An exposed isoleucine on a helix lay at the centre of the binding site on the target, an alkyl sulfatase C-terminal domain-containing protein from a Euryarchaeota archaeon. The binder was a nanobody. Every structure and binding outcome here came from prediction, and nothing was measured.

Target sequence: MEIGEELRRTIEKFVGEVNNNERVQKLIRKWSSVVNIWGRDIDEGYILEVQNGKVISVRKAASKDDATVKVIGDTATLIRMFNGKEKIAHLYLDGVIETYGSERDQIVLDAIARLLWS

Starting nanobody, numbered sequentially rather than by an antibody scheme: QVQLQESGGGLVQAGGSLRLSCAASGSTSDIFRMGWYRQAPGKLRELVAAIYNDGTTLYADSVKGRFTISRDNAKNTVYLQMNSLKAEDTAVYYCNAYAFEDDGLEEYWGQGTQVTVSS

A model of the two together, with the target as the first chain:
């Protein structure tokens, strides 16, 4: 619960940053997706529902397969990543996290992170 | 709008090297990522290498250690140095760019350049 609660808080903070950042909002205003952020070490994750650039809900995922777009990793890694302390592309390349879904959706997620923390 | 022009393809012996170039023109200040994909006959197009505007690079497992992607920001040009070429590297190589446009992230492709590796 402690690290899972930290993940939830990290994700909600990230969502607030996405929804309130003008550059990100301009980038993703036509983007709609459902993204599962899954901590594999605790079997717990969160679904972000995005409609036309806005994250309109965050809910606990029923399983790692609760969405086709997924970012799967150890919870501590995900917390650092969604706080801007790790680069998604490097973590994926090194096999530290797994990313699934269309290539465009994965590139959009990476672009959001780079706009927020560059 | 971004336009991409590939060059440097050709015929080369196995074990040889080639350097591909991709020059970007137009609204190039908004380019977020450039990269190279390849497509062999009867196969799906696959990512070979990519470089982000912060210098982060990605490589397909099949080319790691043999191919190097780099960028000359002054010329808005991306290079793919391909060393130790193998017959399986034979494909049409396409330059690709993603750019931040007013209405979202846009995708651009070049026309492709043929690379043929003979034994």
């Amino acid at each position: 619960m402690e690290i899972g609660e930290e993940l939830r808080r990290t994700i909600e903070k990230f969502v607030g940053e996405v929804n309130n950042n003008e550059r990100v909002q301009k980038l993703i205003r036509k983007w709609s997706s459902v993204v599962n952020i899954w901590g594999r070490d605790i079997d717990e994750g969160y679904i972000l529902e995005v409609q036309n650039g806005k994250v309109i809900s965050v809910r606990k995922a029923a399983s790692k397969d609760d969405a086709t777009v997924k970012v799967i990793g150890d919870t501590a890694t995900l917390i650092r990543m969604f706080n801007g302390k790790e680069k998604i592309a490097h973590l994926y390349l090194d096999g530290v996290i797994e990313t699934y879904g269309s290539e465009r959706d994965q590139i959009v997620l990476d672009a959001i992170a780079r706009l927020l923390w560059s | 709008q971004v336009q991409l022009q590939e060059s440097g393809g050709g015929l080369v012996q196995a074990g040889g090297s080639l350097r591909l170039s991709c020059a970007a023109s137009g609204s190039t200040s908004d380019i977020f990522r450039m990269g190279w994909y390849r497509q062999a006959p009867g196969k799906l197009r696959e990512l070979v290498a990519a470089i982000y505007n912060d210098g982060t690079t990605l490589y397909a497992d099949s080319v790691k250690g043999r191919f190097t992607i780099s960028r000359d920001n002054a010329k808005n040009t991306v290079y793919l140095q391909m060393n130790s070429l193998k017959a399986e590297d034979t494909a049409v190589y396409y330059c690709n760019a993603y750019a931040f446009e007013d209405d979202g992230l846009e995708e651009y492709w070049g026309q492709g350049t043929q690379v043929t590796v003979s034994s």

That isoleucine, target Ile107, was covered by the nanobody's Phe32 and Arg33 from CDR1 and Tyr98 and Leu105 from CDR3. Nearby, CDR2 met target Asp110 and Arg114. Each trial was compared with the working design, the best so far, which at first was this nanobody.

## Trial 1: R33N, D103W, G104K

Binder Arg33 formed a salt bridge with target Glu103, and binder Asp103 with target Lys30, while Gly104 grazed target Lys26 and Leu27. With all three replaced, the design ranked far worse. No reliable complex was predicted. Lost charge pairs may have contributed, but no single substitution could be blamed.

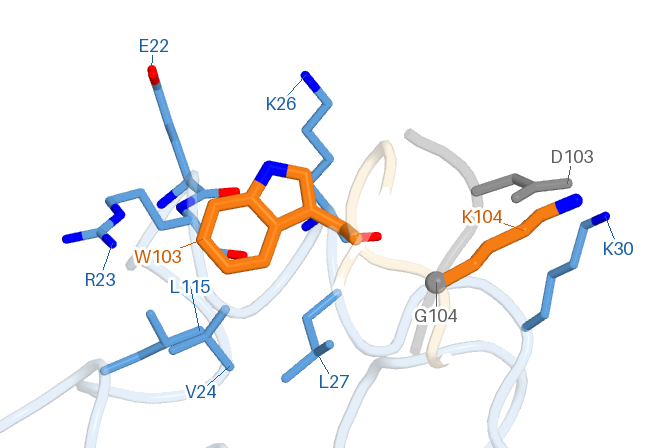
D103W and G104K overlaid on the earlier pose, with old side chains gray, new ones orange, and target residues, including Lys26, Leu27 and Lys30, blue. These views use one predicted model apiece and draw its polar contacts as dashes; only those that persist from model to model count as bonds in the text.

## Trial 2: Y52K, D54Q, D102W

Binder Tyr52 hydrogen-bonded to target Asp110, Asp54 paired with target Arg114, and Asp102 made a backbone hydrogen bond with target Arg29. The variant was predicted to bind far worse and could not be placed confidently. Adding a lysine and removing an acid near Arg114 plausibly hurt, though the effects were not separated.

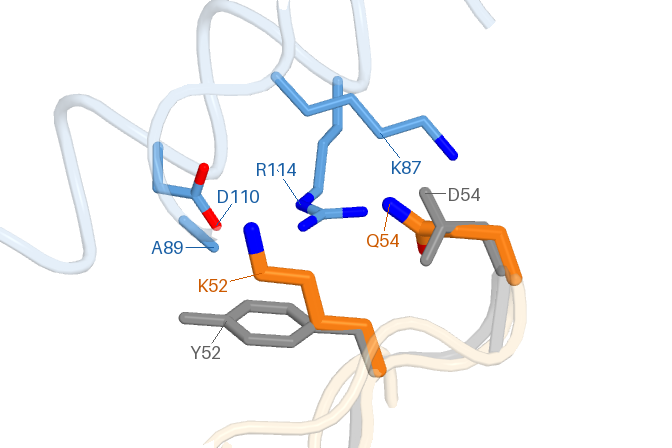
Y52K and D54Q overlaid on the earlier pose, near target Asp110 and Arg114.

## Trial 3: Y98M

Methionine replaced the binder tyrosine resting on target Ile107. The design ranked far worse, with no dependable pose. A flexible chain was probably a poor stand-in for a broad, rigid ring.

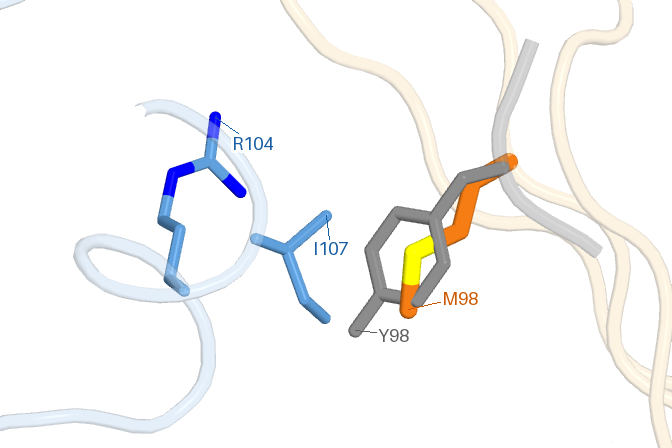
Y98M beside target Arg104 and Ile107.

## Trial 4: Y98H

The same tyrosine over target Ile107 became histidine. This variant ranked worse, and its placement was uncertain. A smaller, more polar ring apparently covered the isoleucine too poorly.

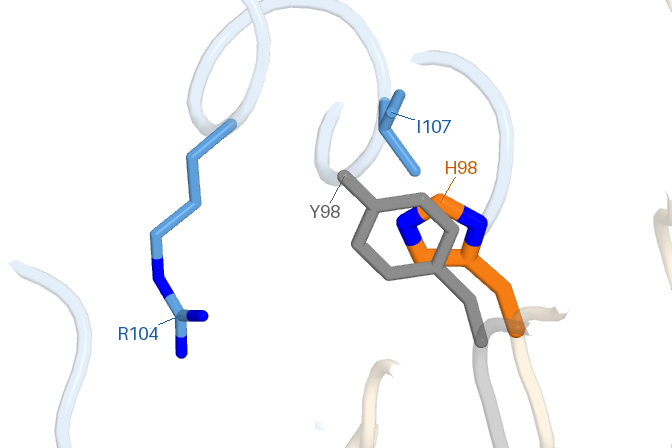
Y98H beside target Arg104 and Ile107.

## Trial 5: Y98W

Tryptophan next took the place of Tyr98 against target Ile107. The variant was predicted to bind better and became the working design. Trp98 kept that contact and also reached target Arg104, suggesting that this position rewarded a large aromatic surface.

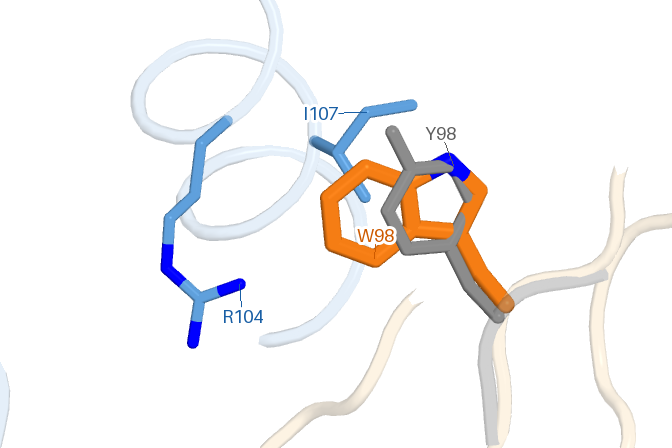
Y98W beside target Arg104 and Ile107.

## Trial 6: G104R

Binder Gly104, which only brushed target Lys26 and Leu27, became arginine. The result ranked far worse and yielded no credible complex. Repulsion from the target's Lys26, Arg29 and Lys30 was one possible cause; crowding or lost loop flexibility was another.

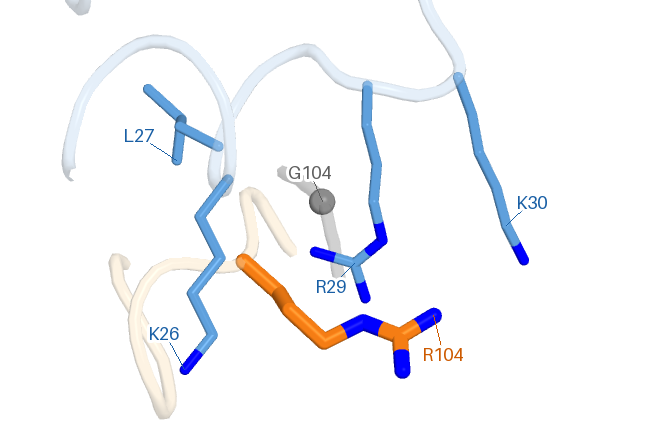
G104R near target Lys26, Leu27, Arg29 and Lys30.

## Trial 7: W98D

Aspartate replaced the tryptophan lying against target Arg104 and Ile107. Predicted binding was far worse, and no pose was secure. Any attraction to the arginine seemingly could not repay the loss of nonpolar cover.

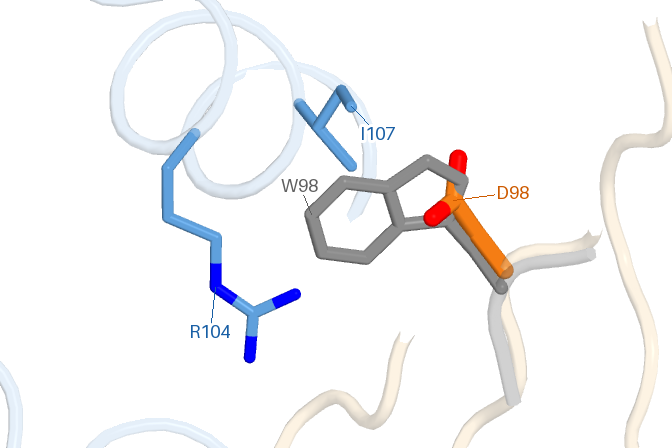
W98D beside target Arg104 and Ile107.

## Trial 8: T56D

Thr56 in CDR2 made only glancing contact with target Lys87, Ala89 and Arg114. With aspartate there, the design ranked far better and was carried forward. Asp56 formed salt bridges with target Lys87 and Arg114 and hydrogen-bonded to target His90, so a carboxylate probably suited this basic patch. Other contacts shifted too: binder Leu47 met target Leu93, while binder Asp54 lost a salt bridge to Lys87 and binder Arg33 eased off target Ile107.

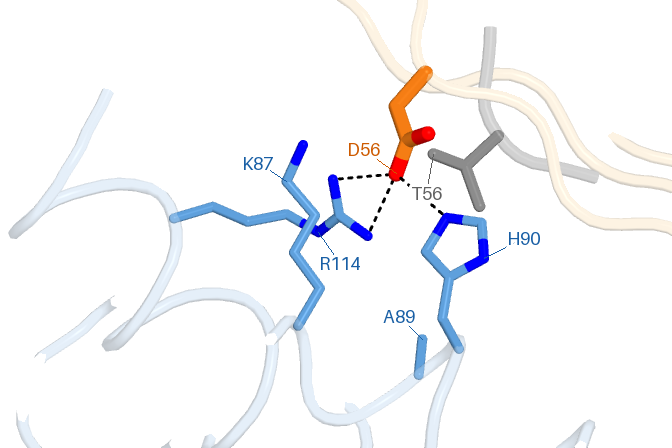
T56D among target Lys87, Ala89, His90 and Arg114.

## Trial 9: T57I

Binder Thr57 shared a backbone hydrogen bond with target His90. The isoleucine variant ranked about the same and was not kept. Ile57 only skimmed His90, but binder Asp56 settled against target Arg114, perhaps compensating.

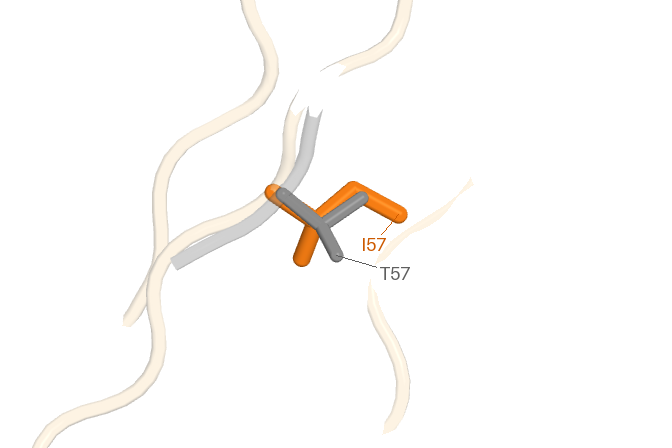
T57I, with no target residue close enough to be drawn.

## Trial 10: R33I, L58V, W98Y

In the binder, Arg33 now just grazed target Ile107, Leu58 lay on target Ala89, His90 and Leu93, and Trp98 covered target Arg104 and Ile107. The combined substitutions ranked worse. Ile33 remained marginal, Val58 lost Ala89 and Tyr98 lost Arg104. Trial 5 suggested that the return to tyrosine bore part of the cost.

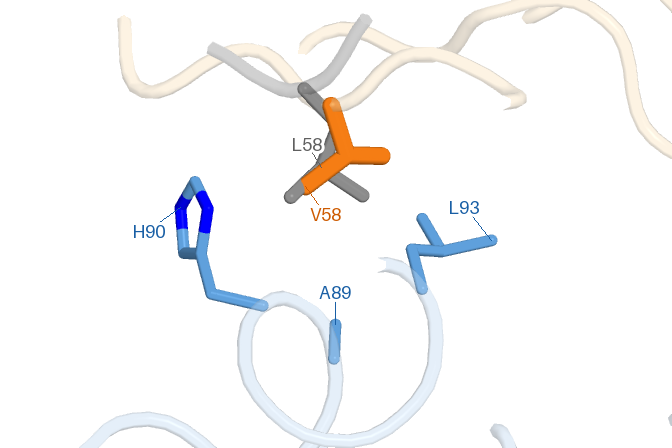
L58V against target Ala89, His90 and Leu93.

## Trial 11: D102E

Binder Asp102, linked to target Arg29 by a backbone hydrogen bond, was lengthened to glutamate. The ranking hardly moved, and the working design stood. Glu102 formed a salt bridge with Arg29, possibly just exchanging one polar contact for another of similar worth.

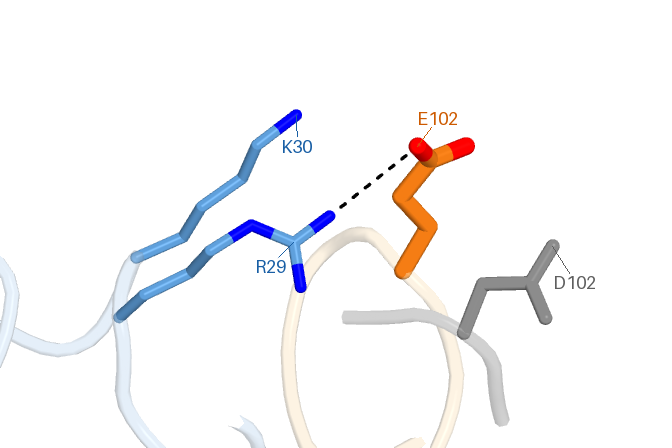
D102E near target Arg29 and Lys30.

## Trial 12: E106L

Leucine replaced binder Glu106, the salt-bridge partner of target Arg104. The variant was predicted to bind about as well and was not adopted. Leu106 scarcely reached the arginine, implying that the bridge had added little, as is common where water competes for charges.

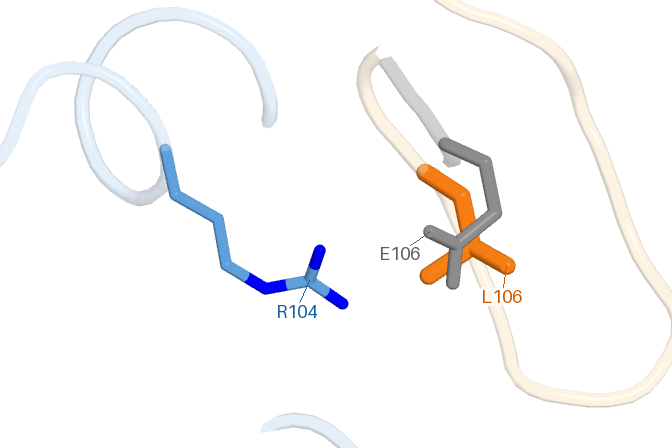
E106L beside target Arg104.

## Trial 13: F32Y

Binder Phe32 rested against target Ala111 and Arg114. With a hydroxyl added to its ring, the design ranked worse. Tyr32 gained hydrogen bonds to target Asp110 and Arg114, but binder Tyr52 lost its packing against Asp110. The new bonds may not have paid for desolvating the hydroxyl and disturbing a neighbour.

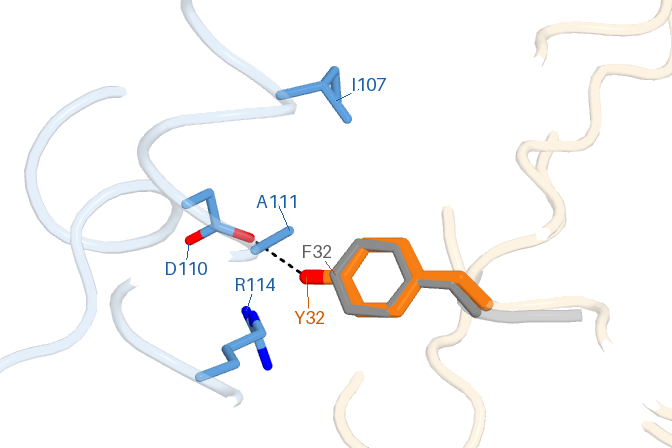
F32Y among target Ile107, Asp110, Ala111 and Arg114.

## Trial 14: L105R

Binder Leu105 nestled among target Leu27, Ile107 and Val108 and made a backbone hydrogen bond with target Arg104. Arginine here ranked far worse. It held no stable contact, and binder Asp103 lost its hold on target Lys30. The nonpolar patch probably could not accommodate a charge.

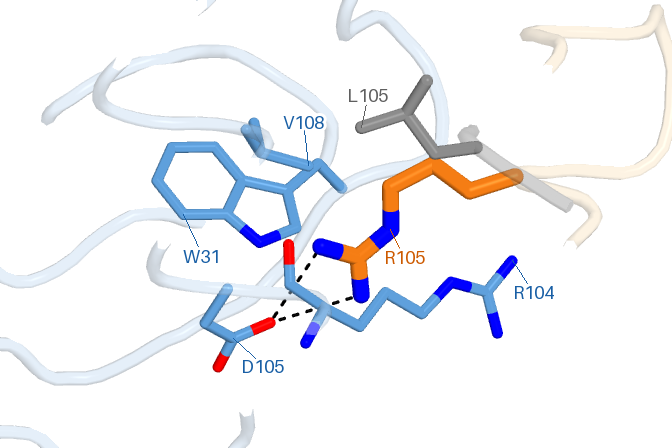
L105R near target Trp31, Arg104, Asp105 and Val108, with the old binder overlaid on the new pose.

## Trial 15: S29D, R33V, L58I

Binder Ser29 had no lasting target contact, Arg33 lightly touched target Ile107, and Leu58 covered target Ala89, His90 and Leu93. This variant ranked better, and all three substitutions entered the working design. The new residues made much the same contacts as the old, while binder Phe32 gained target Ile107 and binder Asp103 lost its salt bridge to target Lys30. The contacts did not clearly explain the gain, and no substitution could be credited alone.

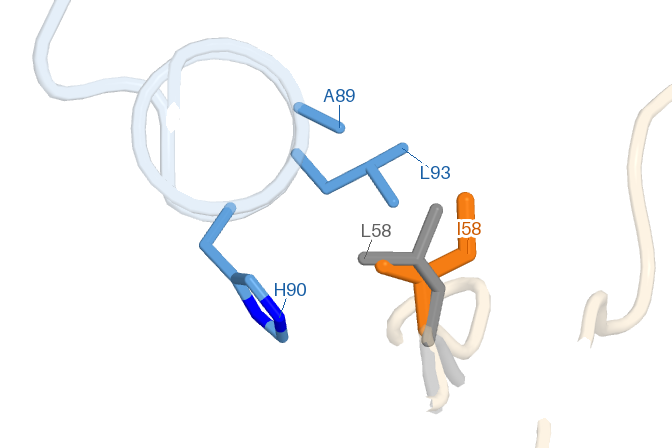
L58I against target Ala89, His90 and Leu93.

## Trial 16: Y52Q

Binder Tyr52 lay against target Asp110 and Arg114, hydrogen-bonding to the former. With glutamine instead, the nanobody was predicted to bind far worse and had no trustworthy pose. Glutamine can also donate hydrogen bonds, so the ring's shape and reach probably mattered.

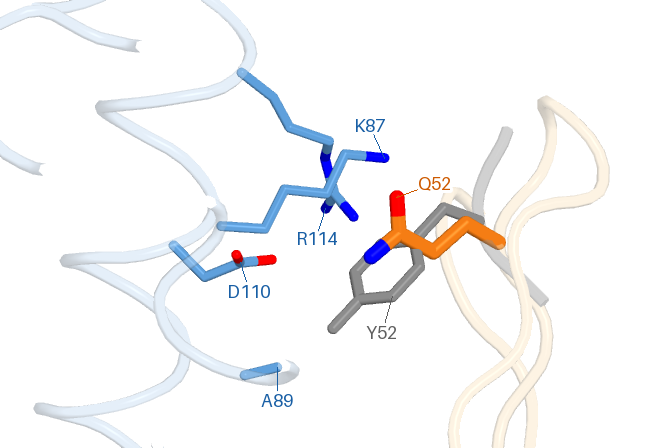
Y52Q near target Lys87, Ala89, Asp110 and Arg114.

## Trial 17: N53D

Binder Asn53, with no consistent target contact, became aspartate. The design ranked about level and was set aside. Asp53 did not engage the target either, which likely explained the indifference.

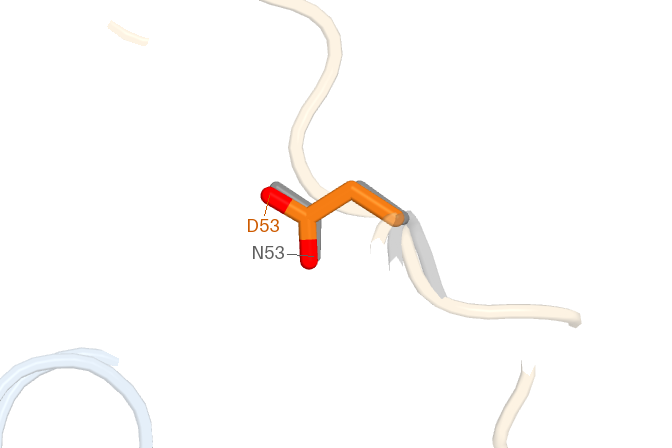
N53D, with no target residue near enough to be drawn.

## Trial 18: Y52E

Glutamate replaced the binder tyrosine against target Asp110 and Arg114. The variant ranked far worse, and no convincing complex emerged. As with glutamine, losing the ring was the likely cause, perhaps compounded by repulsion from Asp110.

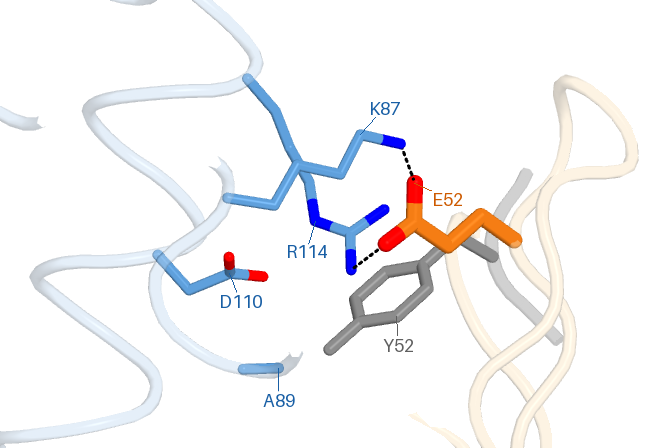
Y52E near target Lys87, Ala89, Asp110 and Arg114.

## Trial 19: I58V, W98Y, E107S

Binder Ile58 touched target Ala89, His90 and Leu93, Trp98 lay on target Arg104 and Ile107, and Glu107 sat near the like-charged target Glu103. Together the substitutions ranked far worse. Val58 lost Ala89, Tyr98 lost Arg104, and Ser107 made no persistent contact. As in trial 10, reduced packing was a plausible cause, though the effect of E107S alone remained unknown.

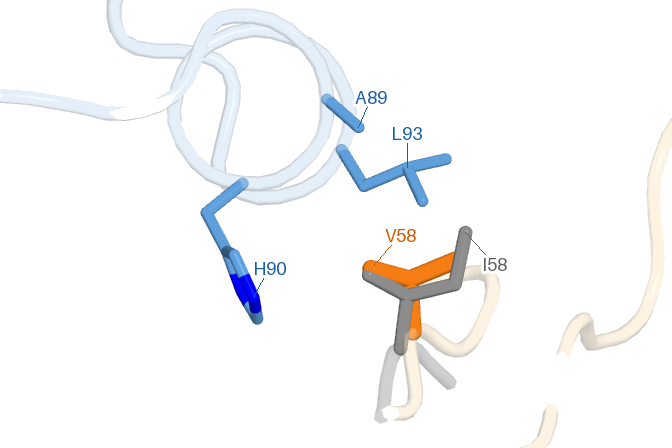
I58V against target Ala89, His90 and Leu93.

## The final design

The best design came from trial 15. It carried S29D, R33V, T56D, L58I and Y98W, ranked far better than the start, and had a confidently predicted interface.

Final sequence: QVQLQESGGGLVQAGGSLRLSCAASGSTDDIFVMGWYRQAPGKLRELVAAIYNDGDTIYADSVKGRFTISRDNAKNTVYLQMNSLKAEDTAVYYCNAWAFEDDGLEEYWGQGTQVTVSS

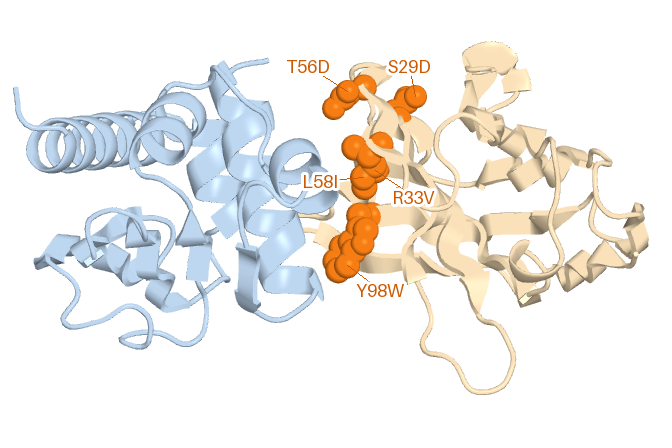
The final complex, with the target pale blue, the binder pale orange, and side chains that differ from the start as orange spheres.

## What the target wanted

The predictions favored broad nonpolar cover around target Ile107. Tryptophan was the best residue tried at binder position 98, leucine at 105 fitted against target Leu27 and Val108, and phenylalanine was preferred to tyrosine at 32. In CDR2, they favored tyrosine at 52 against target Asp110 and Arg114, and aspartate at 56 facing target Lys87, His90 and Arg114. Leucine or isoleucine at binder position 58 reached target Ala89 as well as Leu93; valine fell short, although it was never tested alone.

The changes to avoid in the binder were smaller side chains at 98, loss of the ring at 52, and arginine at 104 or 105. Gaining a salt bridge at binder position 102 or losing one at 106 made little difference. Predicted binding gained most when an acid was placed among several complementary target groups while the aromatic and aliphatic anchors stayed in place.